A leucine near the start of one target helix is the landmark of this site, touched by both helices of the starting design. The target is a tetratricopeptide repeat protein from Rhodomicrobium, and its partner is a 74-residue minibinder. Nothing here is measured: all structures and all effects on binding are model predictions.

Target: MRFDTTAVRNDEAAGPDTAPLLRLADEMKAAGDSEAASRIYERVLQDQPHMNGVRTSLGQTMLDRDDASGALKHFRAGIEQNPDIIDNYIWAGKAYLALHQPRPARAMFEDALEKDSRSVDALNGLGVSLDSLRRHQEAQKAYVRALAVDTKNGAVRNNYGLSLALGGDFDRAIAELTPLASDEGLVGLKARQNLALAYGMKGDLVSAARYGKADYDDEAVRNDLRVYGSIERR

Starting binder: MDKYDFLDEKQMKLAMKILPILVEAVLEVNKIIDENDDLSEEEKKEAKKEFQKEMGKIFFKEVKKIEEESEKED

The predicted pose of the binder on its target:
């Protein structure tokens, strides 16, 4: 009977002394203690350098600590060691985006999609890479494919809406983003910012100010906008 | 997560700082238009709409400039 490595993804089996330690590191990482988690992952990799799940987790903690260059080195090592594991390509792509390098990021997400053409993370990453290259229409095709797989993905829908706006399709951007604006979390916050941009670029500065009110003197702007809106309705 | 946005937090904040400047310009120009006794009420409405439309074009241009400055090192 072999020790089961189900706590460490589908990589090589973890030994009995390593599995509890990795579970602790995973909990530290999830709790935001990325430095402590990194030290544990690094120690494990010194003894077992081919554990891809641990290497990926280490790179993620390095991204959390704003060390995208260091994270990228680990993700690329993972690609060299395990060229068929899609996660290494997705995380390398994300590291390239954090380094503001959209061309290599695009290449990584395309490689990921060759392995799984329905990966929502890879499709979204491809879209972001293409938008960073100002190829908005191609980006929109990638976001639409991602939303076909995960229809209620607010993060992807926010990216799609912003992409439409930057591409000059303000009305469709507003239509896609407006249902998200009442969300109380990060999805809603981003949707309201994106709506402020879309309305502003469309020339509806009243609606733009309403959604972007975090950057205004809310009382004075609301009063002026109310008077302006009243005149417009006459 | 948010560090993977194609308009990052710094770029978004800059765009959001430009927007109130344009709103204030529209409000000031509207006051000037309203005080112009040579214009009919219909002419005033048309002038206000035209200026707001032009401010929208300016904002679009500025947002596109912010987008084009990706990978800027300082």
């Amino acid at each position: 009977m072999r020790f089961d490595t189900t706590a460490v993804r589908n990589d090589e089996a973890a030994g009995p002394d390593t599995a509890p330690l990795l579970r602790l590191a995973d909990e530290m990482k999830a709790a935001g203690d990325s430095e402590a988690a990194s030290r544990i992952y690094e120690r494990v990799l010194q003894d077992q350098p081919h554990m891809n799940g641990v290497r990926t987790s280490l790179g993620q903690t390095m991204l959390d600590r704003d060390d995208a260059s260091g994270a990228l080195k680990h993700f690329r090592a993972g690609i060299e060691q395990n060229p068929d594991i899609i996660d290494n390509y997705i995380w390398a792509g994300k590291a390239y985006l954090a380094l503001h390098q959209p061309r290599p990021a695009r290449a990584m997400f395309e490689d990921a999609l060759e392995k799984d053409s329905r990966s929502v993370d890879a499709l979204n990453g491809l879209g972001v890479s293409l938008d960073s290259l100002r190829r908005h229409q191609e980006a929109q095709k990638a976001y639409v494919r991602a939303l076909a797989v995960d229809t209620k993905n607010g993060a992807v829908r926010n990216n799609y809406g912003l992409s439409l706006a930057l591409g000059g399709d303000f009305d469709r951007a507003i239509a896609e983003l407006t249902p998200l604006a009442s969300d109380e979390g990060l999805v809603g916050l981003k949707a309201r910012q994106n709506l402020a941009l879309a309305y502003g670029m469309k020339g509806d500065l009243v609606s733009a100010a309403r959604y972007g009110k975090a950057d205004y003197d809310d009382e004075a702007v609301r009063n002026d906008l109310r008077v302006y809106g009243s005149i417009e309705r006459r | 997560m948010d560090k993977y946005d194609f308009l990052d937090e710094k770029q978004m904040k800059l765009a959001m700082k430009i927007l109130p400047i344009l709103v204030e310009a529209v409000l000031e120009v509207n006051k000037i238009i309203d005080e112009n006794d040579d214009l009919s009420e219909e002419e005033k409405k048309e002038a206000k709409k035209e200026f707001q439309k032009e401010m929208g074009k300016i904002f679009f241009k500025e947002v596109k400039k912010i987008e084009e400055e990706s990978e800027k090192e300082d």

Each design mutates the parent sequence, the best binder so far, and is compared with it. Residues numbered above 74 belong to the target, and the rest belong to the binder unless marked otherwise.

## Design 1

Tyr4Ala, Leu19Ala, Glu67Trp and Glu71Asp are together predicted to be severely damaging. Tyr4, in the N-terminal loop, lies against the target's Lys94 and Leu97, whereas alanine only grazes Lys94. In the first helix, Ala19 no longer reaches Ala208. Trp67 and Asp71 find Leu166 and Ser132, but the binder shifts, and the lost nonpolar contact may outweigh these gains.

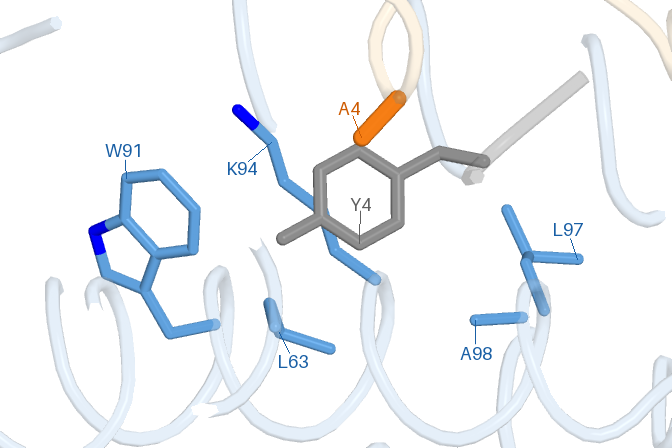
Tyr4Ala near Lys94 and Leu97, with the old side chain gray, the new one orange and target residues blue. Dashes in these pictures mark polar contacts in a single prediction; some don't hold up in repeat predictions, and the text doesn't count them.

## Design 2

The prediction for Leu7Thr, Phe59Met, Val63Phe and Glu68Lys is severe damage. In the second helix, Phe59 covers the target's Leu197, Gly200 and Met201, while methionine keeps only Gly200. Lys68 loses Arg134, plausibly through charge repulsion. Thr7 hydrogen-bonds to Asn159 and Phe63 adds hydrophobic contacts, but the binder is displaced.

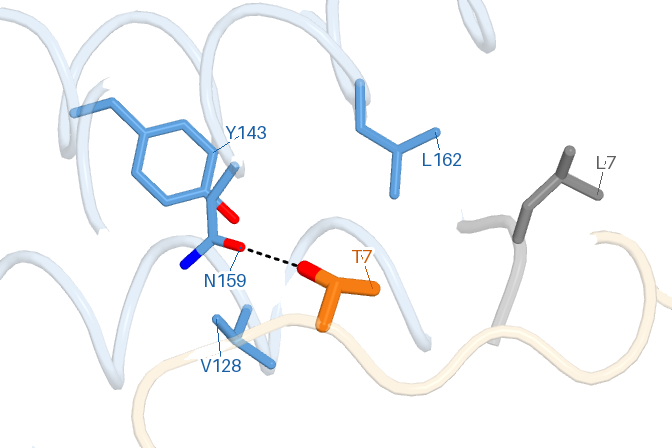
Leu7Thr near Asn159 and Leu162, with the old binder laid onto the new pose.

## Design 3

Lys17Arg, Leu19Arg and Glu67Asp are predicted to be highly damaging. No reliable binding mode emerges. Lys17 has no lasting target contact to lose, and Asp67 retains its charge. The likeliest culprit is Arg19, which brings a long, charged side chain to where leucine meets the target's nonpolar Ala208.

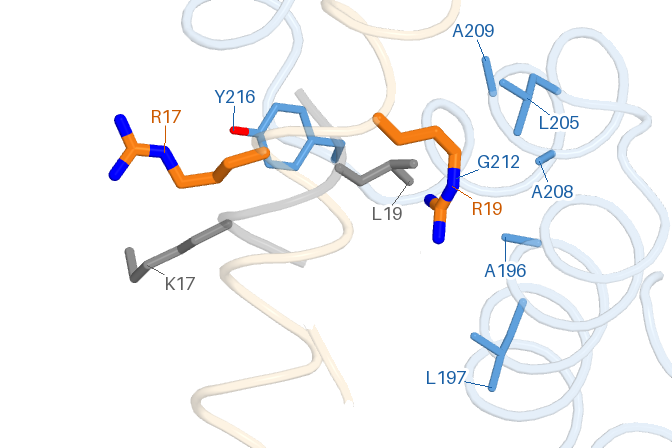
Leu19Arg and Lys17Arg, with the target's Ala196, Leu197 and Ala208.

## Design 4

Tyr4Phe with Leu19Phe is predicted to do severe damage. Phe4 keeps the target's Lys94 and trades Leu97 for its Leu63 and Ala98. Phe19 extends beyond Ala208 to Leu205, Ala209 and Tyr216. These broader contacts do not explain the result, and show that touching more of the target need not mean a better fit.

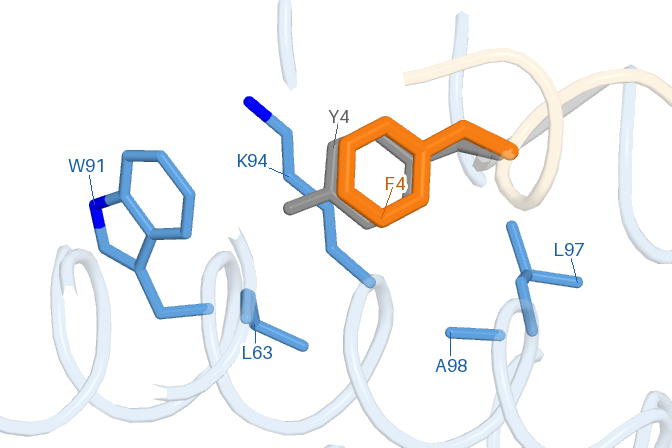
Tyr4Phe beside the target's Leu63, Lys94, Leu97 and Ala98.

## Design 5

Val23Ile, Glu67Gly and Glu71Asn are predicted to be advantageous, and all enter the parent sequence. Ile23 keeps valine's contact with the target's Leu205 while offering a little more hydrophobic surface. Gly67 gives up Arg134 and His136, but neighbouring Glu68 now forms a salt bridge with Arg134. Asn71 meets Pro102 and hydrogen-bonds to the Ser132 backbone, where glutamate had no stable partner. Any of these could contribute.

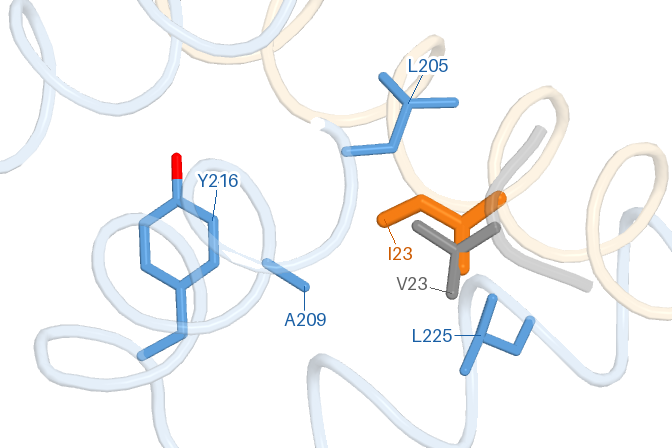
Val23Ile with the target's Leu205, Ala209 and Leu225.

## Design 6

Severe damage is predicted for Ile21Lys and Ala25Leu. Neither position in the first helix holds a persistent target contact before or after, so the interface offers no explanation. The mutations may disturb the binder's own fold.

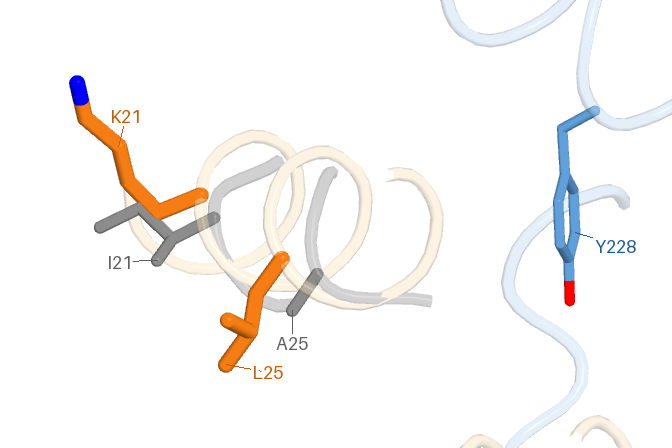
Ile21Lys and Ala25Leu, with the target's Tyr228.

## Design 7

Asp5Lys, Gly56Trp and Glu69Asp are predicted to be very damaging, and the model cannot place the binder with confidence. Lys5 reverses the charge that pairs with the target's Lys190. Gly56, in the second helix, skims Gly200, Met201 and Gly203, probably leaving too little room for tryptophan. Either could be responsible.

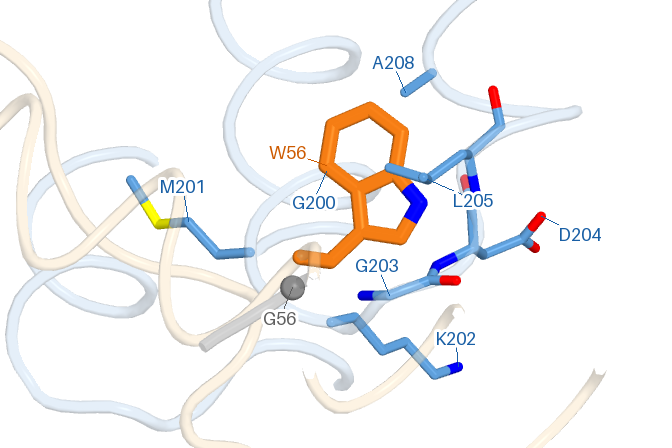
Gly56Trp near Gly200, Met201 and Gly203, with the variant laid onto the earlier pose.

## Design 8

Combining Phe6Trp, Gln11Trp, Gln52Phe and Glu68Gln is predicted to be severely damaging. The bound arrangement becomes uncertain. Phe6 sits against the target's Asp131, Ser132, Leu162 and Leu166, where a larger ring may not fit. Gln68 lacks the charge for the Arg134 salt bridge, and the other two mutations add bulk at lightly contacting positions.

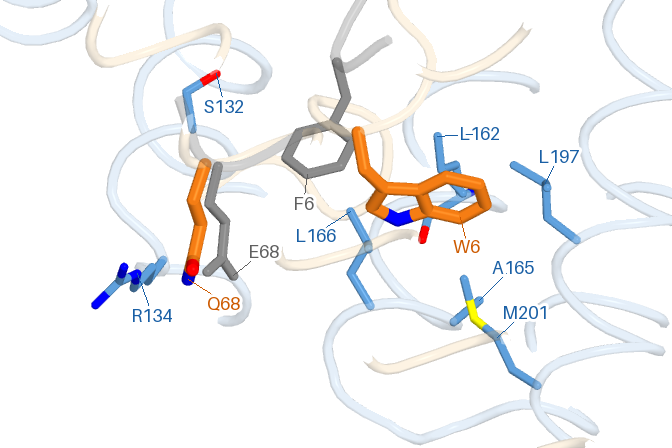
Phe6Trp and Glu68Gln near Ser132, Arg134 and Leu166, with the variant laid onto the earlier pose.

## Design 9

An advantage is predicted for Pro20Ile, Ile32Glu, Phe60Tyr and Asp74Asn, which are all carried forward. Ile20 reaches the target's Leu225, where proline had no regular partner, and should also suit a helix better. Tyr60 preserves the ring's contacts with Leu166, Phe170 and Met201 and adds hydrogen bonds to the backbone of Leu166 and Gly168. Positions 32 and 74 stay clear of the target, so the benefit probably comes from the other two.

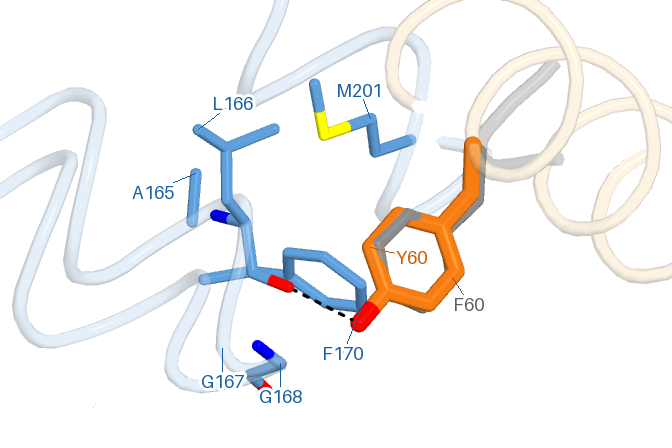
Phe60Tyr among the target's Leu166, Gly168, Phe170 and Met201.

## Design 10

Asp2Ser and Phe59Leu are predicted to be advantageous, and both join the parent sequence. Ser2 gives up only a faint contact with the target's Lys190. Leu59 covers Leu197, Gly200 and Met201 as phenylalanine does, so aromaticity appears unnecessary here. The smaller side chain may let the binder settle differently: Ala15 now touches Leu197 and Glu69 pairs with Arg103, although Tyr60 loses its bond to Gly168.

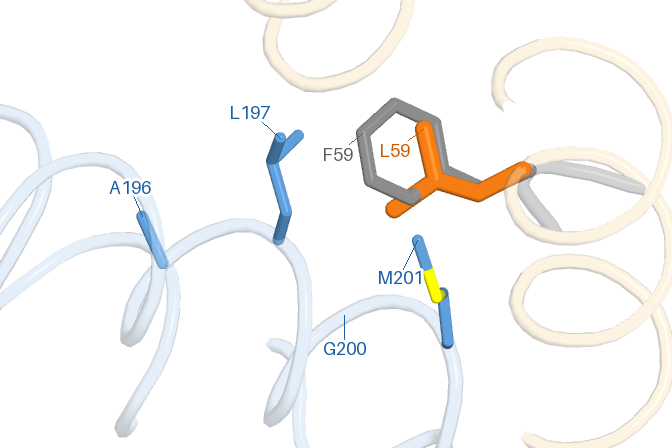
Phe59Leu facing the target's Leu197, Gly200 and Met201.

## Design 11

Asp8Ile, Ile23Arg, Gln52Leu and Lys64Ser carry a prediction of severe damage. In the parent, Ile23 now nestles among the target's Leu205, Ala209, Leu225 and Tyr228, a largely nonpolar patch of which arginine keeps only Ala209. The other mutations remove hydrogen bonds: Asp8 to His100, Gln52 to the Leu205 backbone, and Lys64 to His136 and the Leu166 backbone. The binder moves, perhaps because so many anchors go at once.

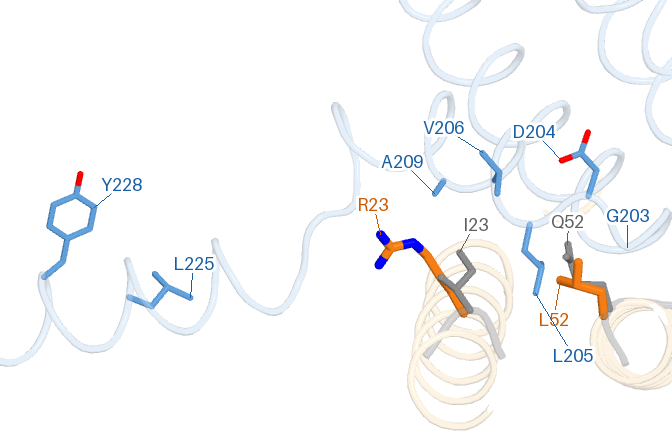
Ile23Arg and Gln52Leu around the target's Leu205, Ala209, Leu225 and Tyr228.

## Design 12

Leu7Gly, Gln11His, Val26Ser and Asn30Tyr are predicted to be strongly damaging. Polar Ser26 leaves the target's Leu205 for Tyr228, and Tyr30 exchanges asparagine's hydrogen bond with Glu232 for one with Tyr228. Positions 7 and 11 lose only marginal contacts, but glycine may loosen the N-terminal loop, where Lys3 releases the target's Leu63 and Asp66.

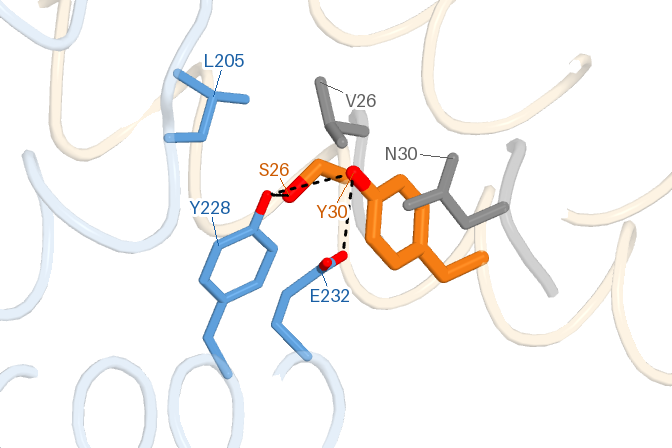
Asn30Tyr and Val26Ser near the target's Leu205, Tyr228 and Glu232.

## Design 13

Leu7Ile, Ile23Val and Glu68Ile are predicted to be damaging. Position 7 stays peripheral, while the shorter Val23 retains the target's Leu205 and Ala209 but misses Leu225 and Tyr228. Ile68 still touches Arg134, yet can form neither the salt bridge nor the hydrogen bond to His136. Lys64 also loses its hydrogen bonds, so both regions may share the cost.

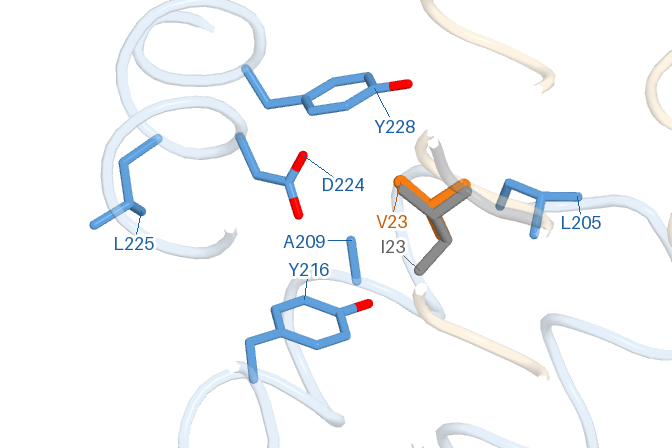
Ile23Val with the target's Leu205, Ala209, Leu225 and Tyr228.

## Design 14

For Tyr4His and Glu68Asp, the predicted effect is damaging. His4 hydrogen-bonds to the target's Lys94 backbone but gives up its Leu63 and Ala98. Asp68 keeps the Arg134 salt bridge and loses His136, which suggests that reach matters alongside charge. The binder also changes position.

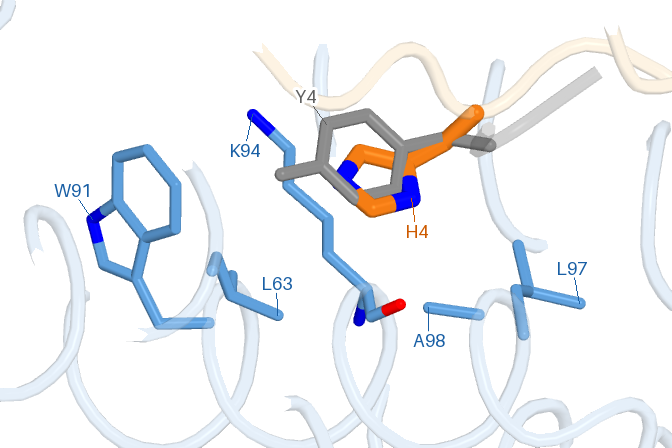
Tyr4His beside the target's Leu63, Lys94 and Ala98.

## Design 15

Lys3Leu, Asp5Phe, Met16Glu and Ile23Asp are predicted to be damaging. Leu3 and Phe5 sacrifice salt bridges with the target's Asp66 and Lys190, and both reach Ala155 as the binder shifts. Glu16 leaves Ala196 and Leu197 to hydrogen-bond with Gln193, while Asp23 only brushes its patch. Putting nonpolar groups at charged sites, and the reverse, probably spoils the match.

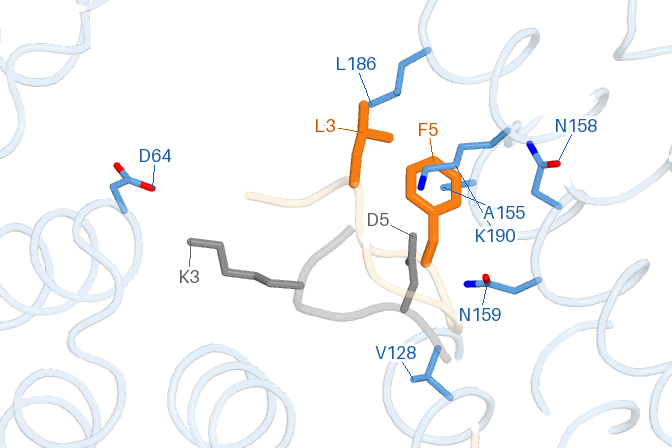
Asp5Phe and Lys3Leu near the target's Ala155, Leu186 and Lys190.

## What the target asks of a binder

The best sequence is design 10, which includes the mutations of designs 5 and 9. It is predicted to be far better than the starting binder, with a confidently modelled interface.

Final binder: MSKYDFLDEKQMKLAMKILIILIEAVLEVNKEIDENDDLSEEEKKEAKKEFQKEMGKILYKEVKKIGEESNKEN

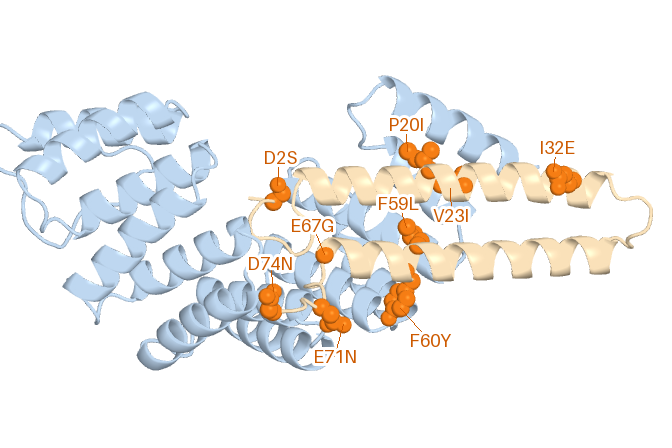
The final complex, with the target pale blue, the binder pale orange and side chains that differ from the start as orange spheres.

Because mutations come in groups, the preferences at single positions remain inferences. The predictions favor a hydrophobic face of moderate side chains on the first helix: Met16, Leu19, Ile20, Ile23 and Val26, running from the target's Ala196 and Leu197 to Leu205, Leu225 and Tyr228. On the second helix they favor a small residue at 56, leucine at 59 against Leu197 and Met201, and tyrosine at 60, whose ring meets Phe170 while it hydrogen-bonds to the Leu166 backbone.

Around this core, they favor keeping the rings of Tyr4 and Phe6, the hydrogen bonds of Gln52 and Lys64, and complementary charges: Lys3 for the target's Asp66, Asp5 for Lys190, Glu68 for Arg134 and Glu69 for Arg103. They argue against charges on the hydrophobic face, larger rings in close quarters, and shortening or neutralizing Glu68.